Student: What surface does this minibinder cover on its target, a phage tail assembly chaperone from Sneathia?

The target sequence: MSLKSFFKENNIKVEKVQYLASDRFKDEKGNYIYWILKVLTNQELDVIRDNCTKNIFEKHQPIQKLDSEKFAKEWIVKVIEFPNLYDKELQDNYGVMDPYDLLCEILTSGEMLALKEKINSLHEYDAKQVDDIKN

The starting binder: MEKKEELKDKLFEFQMAYLYFPAKGNKENYKELKEIFIELFGNDDFTKEELEELFDEALEEMEGKSKEEQFKIFRKFMKELEKRYLN

Co-folded model of the target and the binder:
């Protein structure tokens, strides 16, 4: 057995899941509309971290500091592959200009809390898998 | 925003940071996570020193544990924090 077992086609990852974020929206046939959530890779999270890092001066020294609120919001938005929160027609319909604001208009506070817990669960699974490897 | 809703947002922000920084597997990432924790939960009811002690106690409990045990300790820590914050 060679290193071929580690080839990317043999790497079984949970990449996307269907999730019923809200039962208040139905398609033309009256069926519930499942959202598609993706599990972000470490590389995608690094990009988000870089976009959410601000350069500030503390005691006359430049330092980099994570904007944790922005980081969490961008993570949430990037997890949601469907519906497309960047869709301008949908944003205009709700009178917002930001994908996170659109999400907050679409979902109730209870639905948003459940979504956040689902997103955490999806990424805790990845951390748990790493833990099983030990080290 | 309600006090409970605001706390849930802070807990979520911290959980996301925790999931990201510990995955890098180095002590420097825990320093940054500690700074995020203090910034998020610092208020009139909790001093910086109290928050640092709470975080350091949790980190010490996690030392030498598996990732699964560390997540269990983290979730316990978050529930205790929520309990103290609301009271």
């Amino acid at each position: 057995m060679s290193l071929k077992s580690f080839f990317k086609e043999n790497n079984i990852k949970v990449e996307k899941v269907q999730y019923l974020a809200s039962d208040r929206f139905k398609d033309e046939k009256g069926n519930y509309i499942y959202w598609i959530l993706k599990v972000l890779t470490n590389q995608e999270l690094d990009v988000i971290r870089d976009n959410c890092t601000k350069n500030i001066f503390e005691k006359h020294q430049p330092i980099q500091k994570l904007d944790s609120e922005k980081f969490a919001k961008e993570w949430i938005v990037k997890v949601i592959e469907f519906p497309n929160l960047y869709d301008k027609e949908l944003q205009d319909n709700y009178g917002v200009m930001d994908p996170y604001d659109l999400l907050c208009e679409i979902l109730t506070s209870g639905e948003m809390l459940a979504l956040k817990e689902k997103i955490n669960s999806l990424h805790e699974y990845d951390a748990k898998q790493v833990d099983d490897i030990k080290n | 925003m309600e006090k409970k809703e605001e706390l849930k947002d802070k807990l979520f922000e911290f959980q996301m940071a925790y999931l990201y920084f510990p995955a890098k597997g180095n002590k420097e990432n825990y320093k940054e996570l500690k700074e995020i924790f203090i910034e998020l939960f610092g208020n009139d009811d909790f001093t910086k020193e109290e928050l640092e002690e709470l975080f350091d106690e949790a980190l010490e409990e996690m030392e030498g544990k598996s990732k699964e045990e560390q997540f269990k300790i983290f979730r316990k820590f978050m529930k205790e924090l929520e309990k103290r914050y609301l009271n």

Tutor: A mostly helical one, with hydrophobic residues such as Leu45, Phe71, Trp75 and Ile76 bordered by charged ones such as Asp46, Arg49, Lys116 and Glu124. The binder lays its first helix across it. All structures and binding effects here are computed, not measured.

Student: Taking the start as the working design, what does Q15T/Y20S/S66K/K67F do?

Tutor: Predicted affinity decreases sharply, and no reliable complex emerges. Binder Tyr20 normally rests against target Leu45, Arg49, Phe71 and Trp75 and hydrogen-bonds to Asp46, while binder Gln15 meets target Asn120. Serine probably cannot fill the ring's space, though the other edits may contribute.

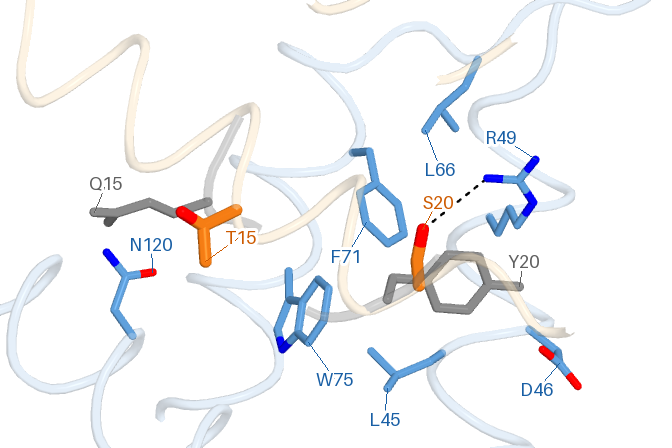
Y20S and Q15T near target Leu45, Asp46, Trp75 and Asn120, with old side chains gray, new ones orange and target residues blue. Only one of the repeated predictions is pictured each time, with dashes for its possible hydrogen bonds; some don't hold up in repeat predictions, and the text doesn't count them.

Student: And the mutant F12N/E13R/Y20F?

Tutor: It is predicted to weaken binding greatly, leaving the placement uncertain. The binder loses the Phe12 ring that lies against target Ala72, Ile76, Lys116 and Asn120. It also gives up Glu13, which hydrogen-bonds to target Ser68, and the Tyr20 hydroxyl. Any of these could matter.

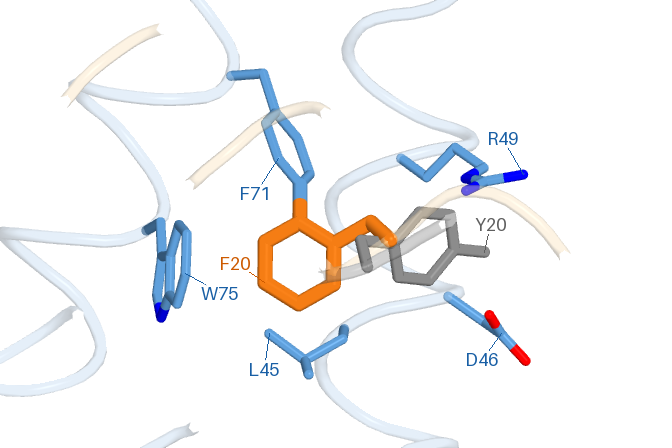
Y20F beside target Leu45, Asp46, Arg49, Phe71 and Trp75.

Student: What about F12Y/E13D/E32W?

Tutor: Predicted affinity decreases steeply, with no dependable docking. Binder Tyr12 may push a hydroxyl into a largely nonpolar spot, and the shorter Asp13 may not reach target Ser68. Binder Glu32, which only grazes target Leu66, also becomes much bulkier.

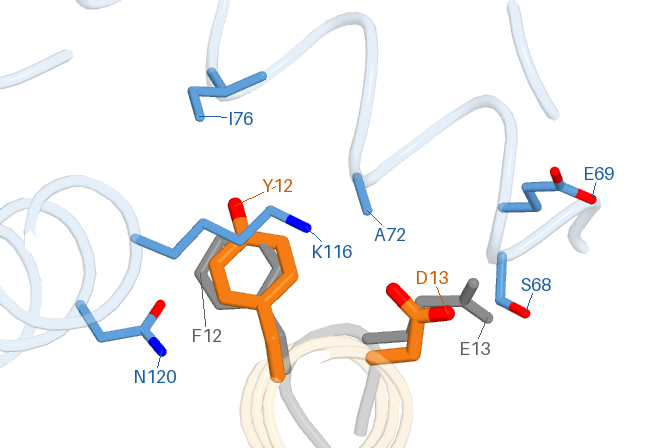
F12Y and E13D with target Ser68, Glu69, Ala72 and Ile76.

Student: How does Q15I/Y20D/E39Q/S66H fare?

Tutor: This mutant is predicted to weaken binding severely, and its position is unresolved. Binder Asp20 would replace a ring with a negative charge near target Asp46, plausibly a poor match. Neutralizing binder Glu39 also removes its salt bridge to target Lys65.

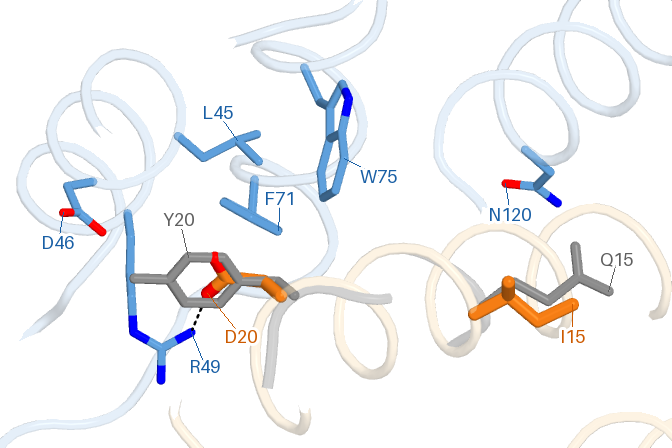
Y20D and Q15I near target Asp46, Arg49, Trp75 and Asn120.

Student: And D9N/A23R/F71Q/R75K?

Tutor: Predicted affinity increases, making this the working design. Binder Arg23 hydrogen-bonds to target Asn42, where alanine had no steady contact. Binder Gln71 newly touches target Glu124, and Lys75 preserves the salt bridge to it. Binder Asn9 trades a salt bridge for a hydrogen bond with target Lys116. Longer polar reach at the rim may help, but no edit is isolated.

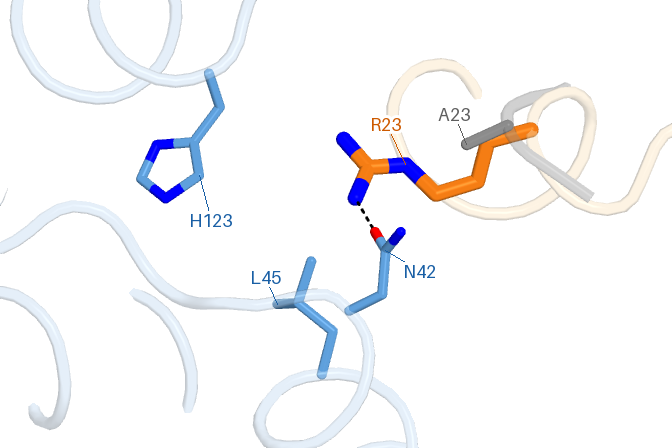
A23R beside target Asn42, Leu45 and His123.

Student: What happens with L11F/A17V/Y18F/R23A?

Tutor: It is predicted to weaken binding. Returning binder position 23 to alanine forfeits the bond to target Asn42, a likely cost. Binder Val17 gains contact with target Leu66 and Ser68, but Phe12 loses target Ala72 and Gln15 loses target Asn120. Binder positions 11 and 18 have no steady partner before or after.

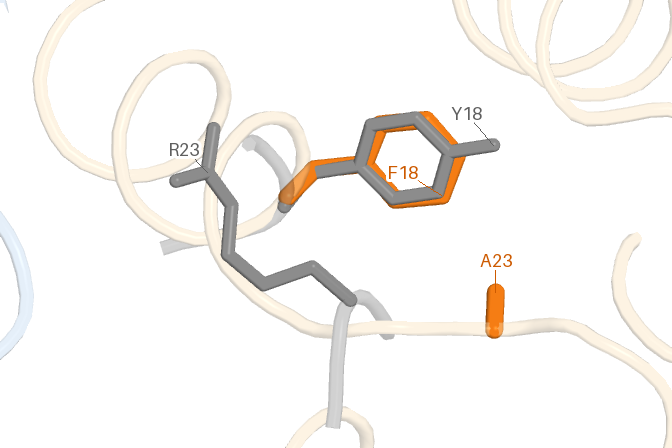
R23A and Y18F, with the old binder laid onto the new pose and no target residue near enough to draw.

Student: What does M16L/I36T/E39D do?

Tutor: This mutant is predicted to strengthen binding and becomes the working design. Binder Met16 lay against target Trp75, and leucine touches Ala72 as well, so its branched shape may fit better. Binder Asp39 forms a salt bridge with target Lys54, whereas glutamate was by now only brushing Lys65. Binder Thr36 loosens the contact with target Leu66, so the gain is a net effect.

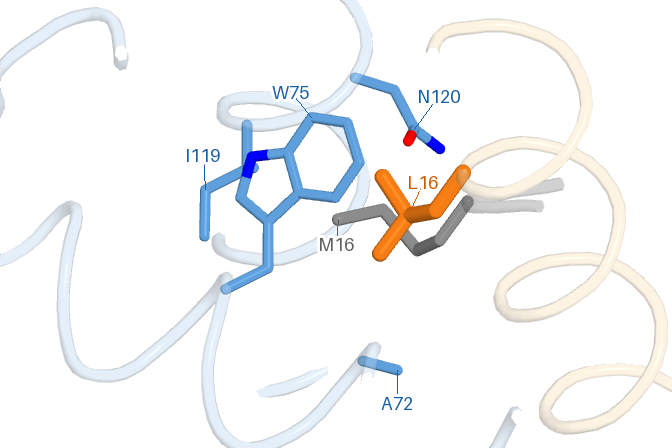
M16L among target Ala72, Trp75, Ile119 and Asn120.

Student: How about K8Y/L16Y/R23Y?

Tutor: Predicted affinity decreases dramatically, and no trustworthy arrangement appears. Tyrosine may be too large for binder Leu16's place against target Ala72 and Trp75. Rings also replace binder Lys8, which touches target Leu113, and Arg23, the partner of target Asn42.

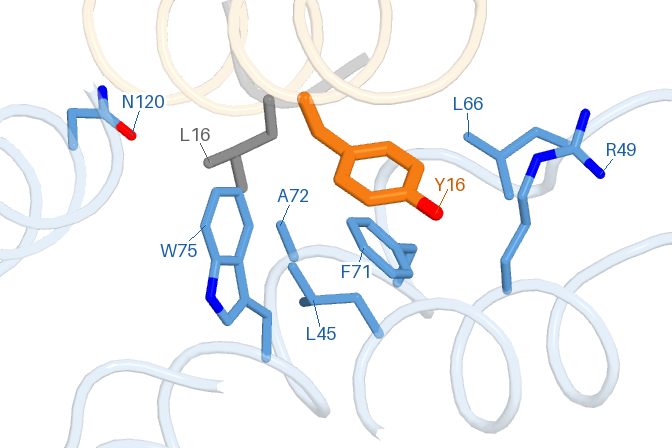
L16Y near target Phe71, Ala72, Trp75 and Asn120.

Student: And R23T/T36S/K75Y?

Tutor: It is predicted to weaken binding greatly, with no settled complex. Binder Thr23 is probably too short to reach target Asn42, and binder Tyr75 lacks the charge that pairs lysine with target Glu124. Binder Thr36 had only faint contacts to lose.

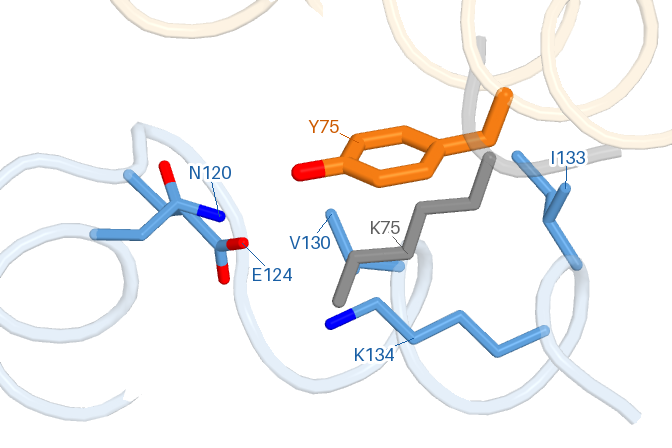
K75Y near target Asn120, Glu124 and Val130.

Student: What comes of E2K/Y18F/F21L?

Tutor: Predicted affinity is essentially unchanged, so the working design stays. Binder positions 2 and 18 have no steady target contact either way. Binder Leu21 only skims target Arg49 and Leu66, where phenylalanine rested on Leu66, while binder Lys67 and Gln71 gain contacts with target Tyr125. These shifts may offset each other.

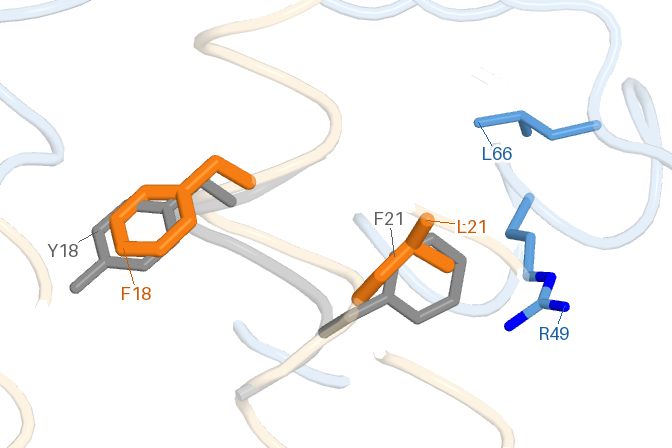
F21L and Y18F with target Arg49 and Leu66.

Student: What about E13L/Y20F/K75Q?

Tutor: A large decrease in affinity is predicted, and the binder's placement is doubtful. Each edit removes the chemistry behind a polar link: binder Glu13 to target Ser68, binder Tyr20 to target Asp46, and binder Lys75 to target Glu124. Keeping a ring at position 20 is not enough in this combination.

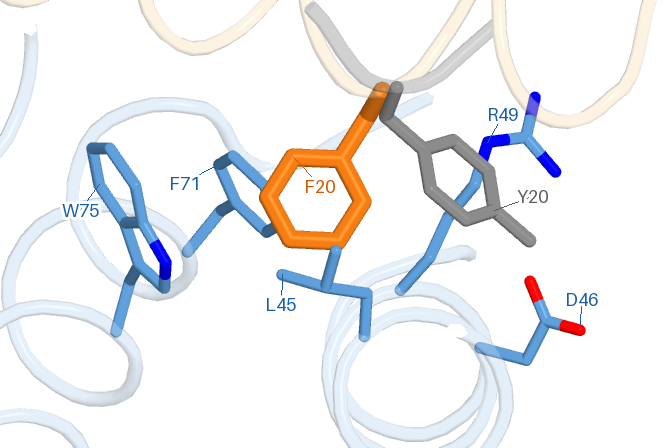
Y20F with target Leu45, Asp46, Arg49, Phe71 and Trp75.

Student: And Q15N/P22N/L59I?

Tutor: Predicted affinity increases, and these edits join the working design. Binder Gln15 was touching target Asn120 and hydrogen-bonding to Glu124; the shorter asparagine bonds to Asn120 instead. Binder positions 22 and 59 have no steady target contact, although replacing a proline might ease strain in the first helix. The credit cannot be divided.

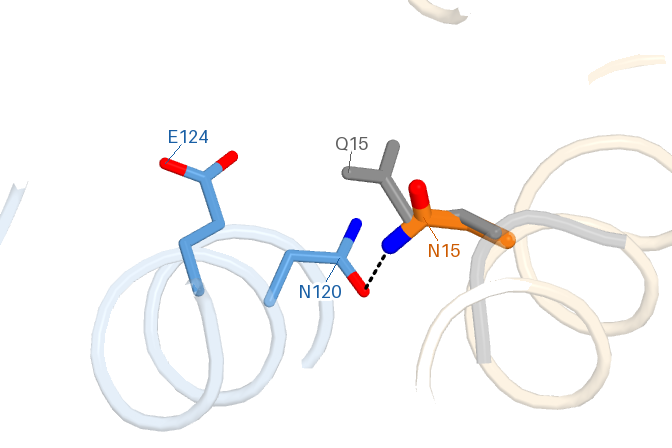
Q15N beside target Asn120 and Glu124.

Student: What does N9F do alone?

Tutor: It is predicted to weaken binding drastically, leaving no credible docking. Binder Asn9 hydrogen-bonds to target Lys116, and the original aspartate formed a salt bridge there. Phenylalanine can do neither, suggesting that this lysine needs a polar partner or that the ring crowds it.

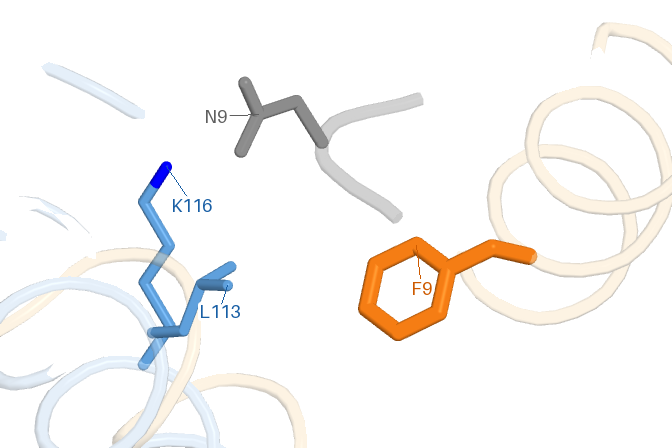
N9F near target Leu113 and Lys116, with the mutant laid onto the earlier design's pose.

Student: How does F12T/L16V/R23W fare?

Tutor: Predicted affinity decreases steeply, and the complex is uncertain. Shrinking binder Phe12 and Leu16 probably leaves gaps over target Ala72, Trp75 and Ile76. Tryptophan is also unlikely to reproduce binder Arg23's hydrogen bonds, which now involve target Tyr125 as well as Asn42.

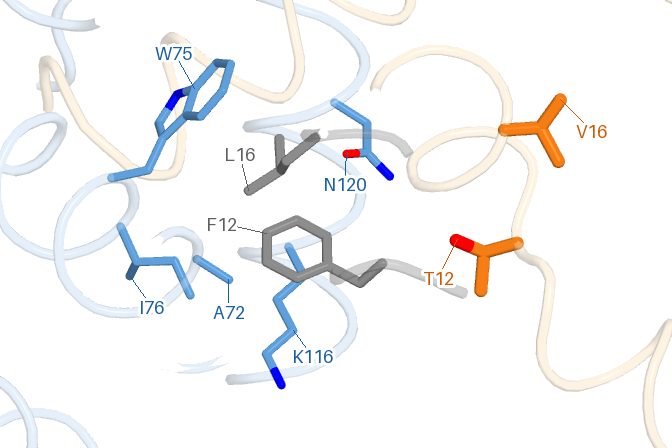
F12T and L16V near target Ala72, Trp75 and Ile76, with the mutant laid onto the earlier design's pose.

Student: And N9S/F12Y/L16M/R23I?

Tutor: This mutant is predicted to weaken binding severely, with no reliable placement. Binder Ser9 may fall short of target Lys116, Tyr12 adds a hydroxyl near target Ile76, and the Ile23 side chain cannot hydrogen-bond to target Asn42. Methionine served at binder position 16 earlier, so it seems a lesser suspect.

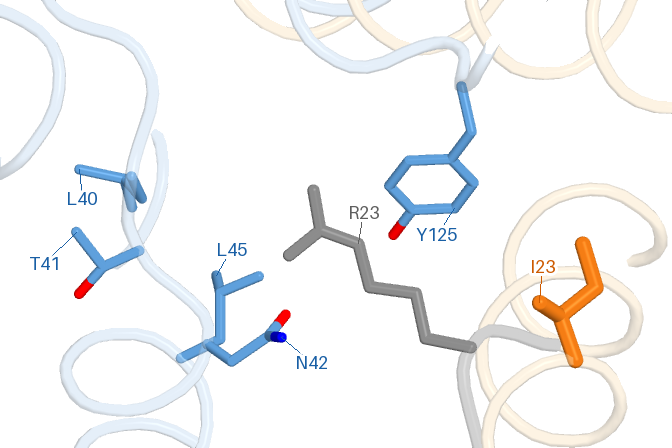
R23I near target Asn42, Leu45 and Tyr125, with the mutant laid onto the earlier design's pose.

Student: What about E5L/N15T/A17M/E32N?

Tutor: Predicted affinity decreases sharply, and no clear binding position emerges. Binder Glu32 now forms a salt bridge with target Arg49, which asparagine cannot keep, and Thr15 may miss the bond to target Asn120. Binder Ala17 lies just against target Leu66 and Phe71, where methionine might be cramped. Binder Glu5 merely grazes target Ser109.

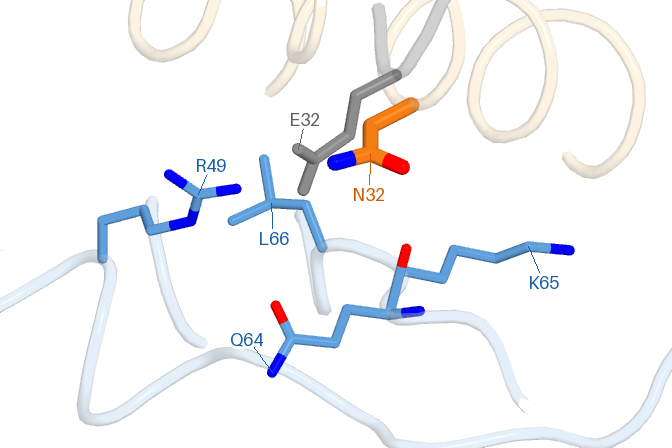
E32N near target Arg49, Lys65 and Leu66, with the mutant laid onto the earlier design's pose.

Student: What does L40I do?

Tutor: It is predicted to strengthen binding, and the working design takes it up. Binder Leu40 scarcely reached target Ser68, while isoleucine sits against it. Elsewhere, binder Arg23 gains a salt bridge to target Asp46 and a bond to the Asn42 backbone, and binder Lys67 meets target Tyr125. Moving the side chain's branch may reseat the binder slightly.

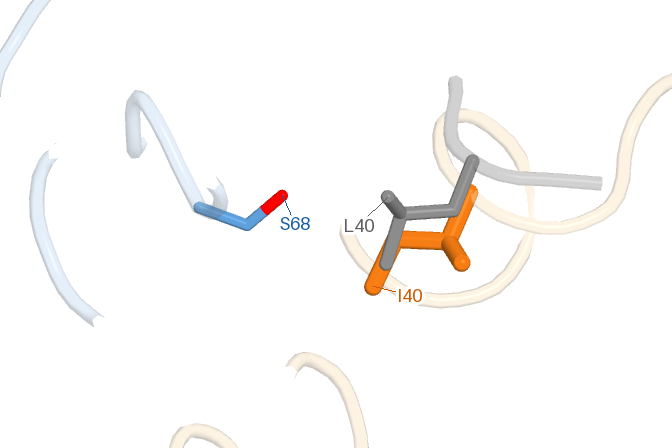
L40I beside target Ser68.

Student: And N15Q?

Tutor: Predicted affinity decreases greatly. Binder Asn15 hydrogen-bonds to target Asn120, but glutamine finds no steady partner. Binder Leu19 also loses target Glu124, and Arg23 loses part of its hold on target Asn42. Earlier designs accommodated glutamine, so the extra length seems to matter in this particular setting.

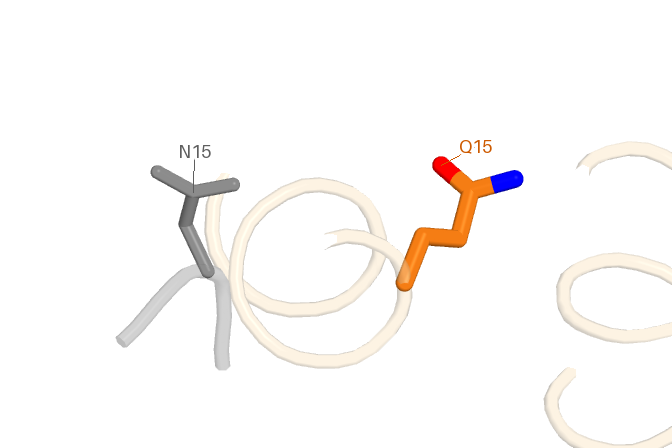
N15Q, with the old binder laid onto the new pose and no target residue near enough to draw.

Student: Which design is best overall?

Tutor: The working design that includes L40I. Its modelled interface is confident, and its predicted affinity is far above the start's. It carries D9N/Q15N/M16L/P22N/A23R/I36T/E39D/L40I/L59I/F71Q/R75K.

Its sequence: MEKKEELKNKLFEFNLAYLYFNRKGNKENYKELKETFIDIFGNDDFTKEELEELFDEAIEEMEGKSKEEQQKIFKKFMKELEKRYLN

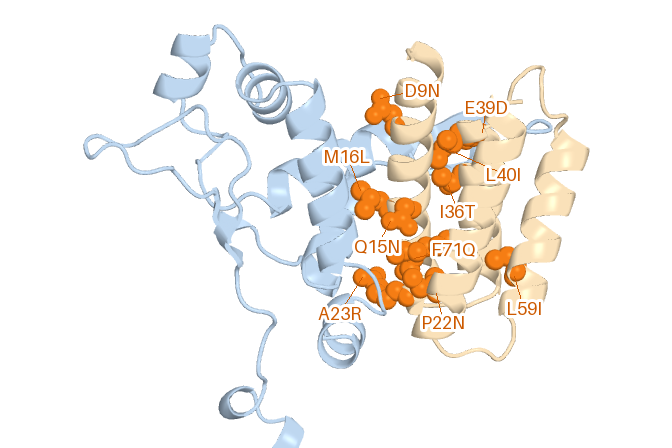
The whole final complex, with the target pale blue, the binder pale orange and side chains that differ from the start as orange spheres.

Student: So what does this target want from a binder?

Tutor: The predictions favor a helix with a well-fitted hydrophobic face. Binder Phe12 covers target Ala72 and Ile76, the medium-sized Leu16 meets Ala72 and Trp75, and Tyr20 lies against Leu45, Arg49 and Phe71 while bonding to Asp46.

Around that face, they favor polar side chains of suitable length: binder Asn9 for target Lys116, Glu13 for Ser68, Asn15 for Asn120, and Arg23 for Asn42 and Asp46. From the other helices, binder Glu32 and Asp39 pair with target Arg49 and Lys65, Lys75 pairs with Glu124, Gln71 reaches Glu124 and Tyr125, and Ile40 sits against Ser68.

They disfavor phenylalanine at binder position 9 and, in this setting, glutamine at 15. Those two edits and the favored L40I are the only ones seen alone. Evidence from combined edits also suggests avoiding changes to Phe12 or Tyr20, a ring at 16, and replacements that strip the charge from Glu13, Arg23, Glu32 or Lys75.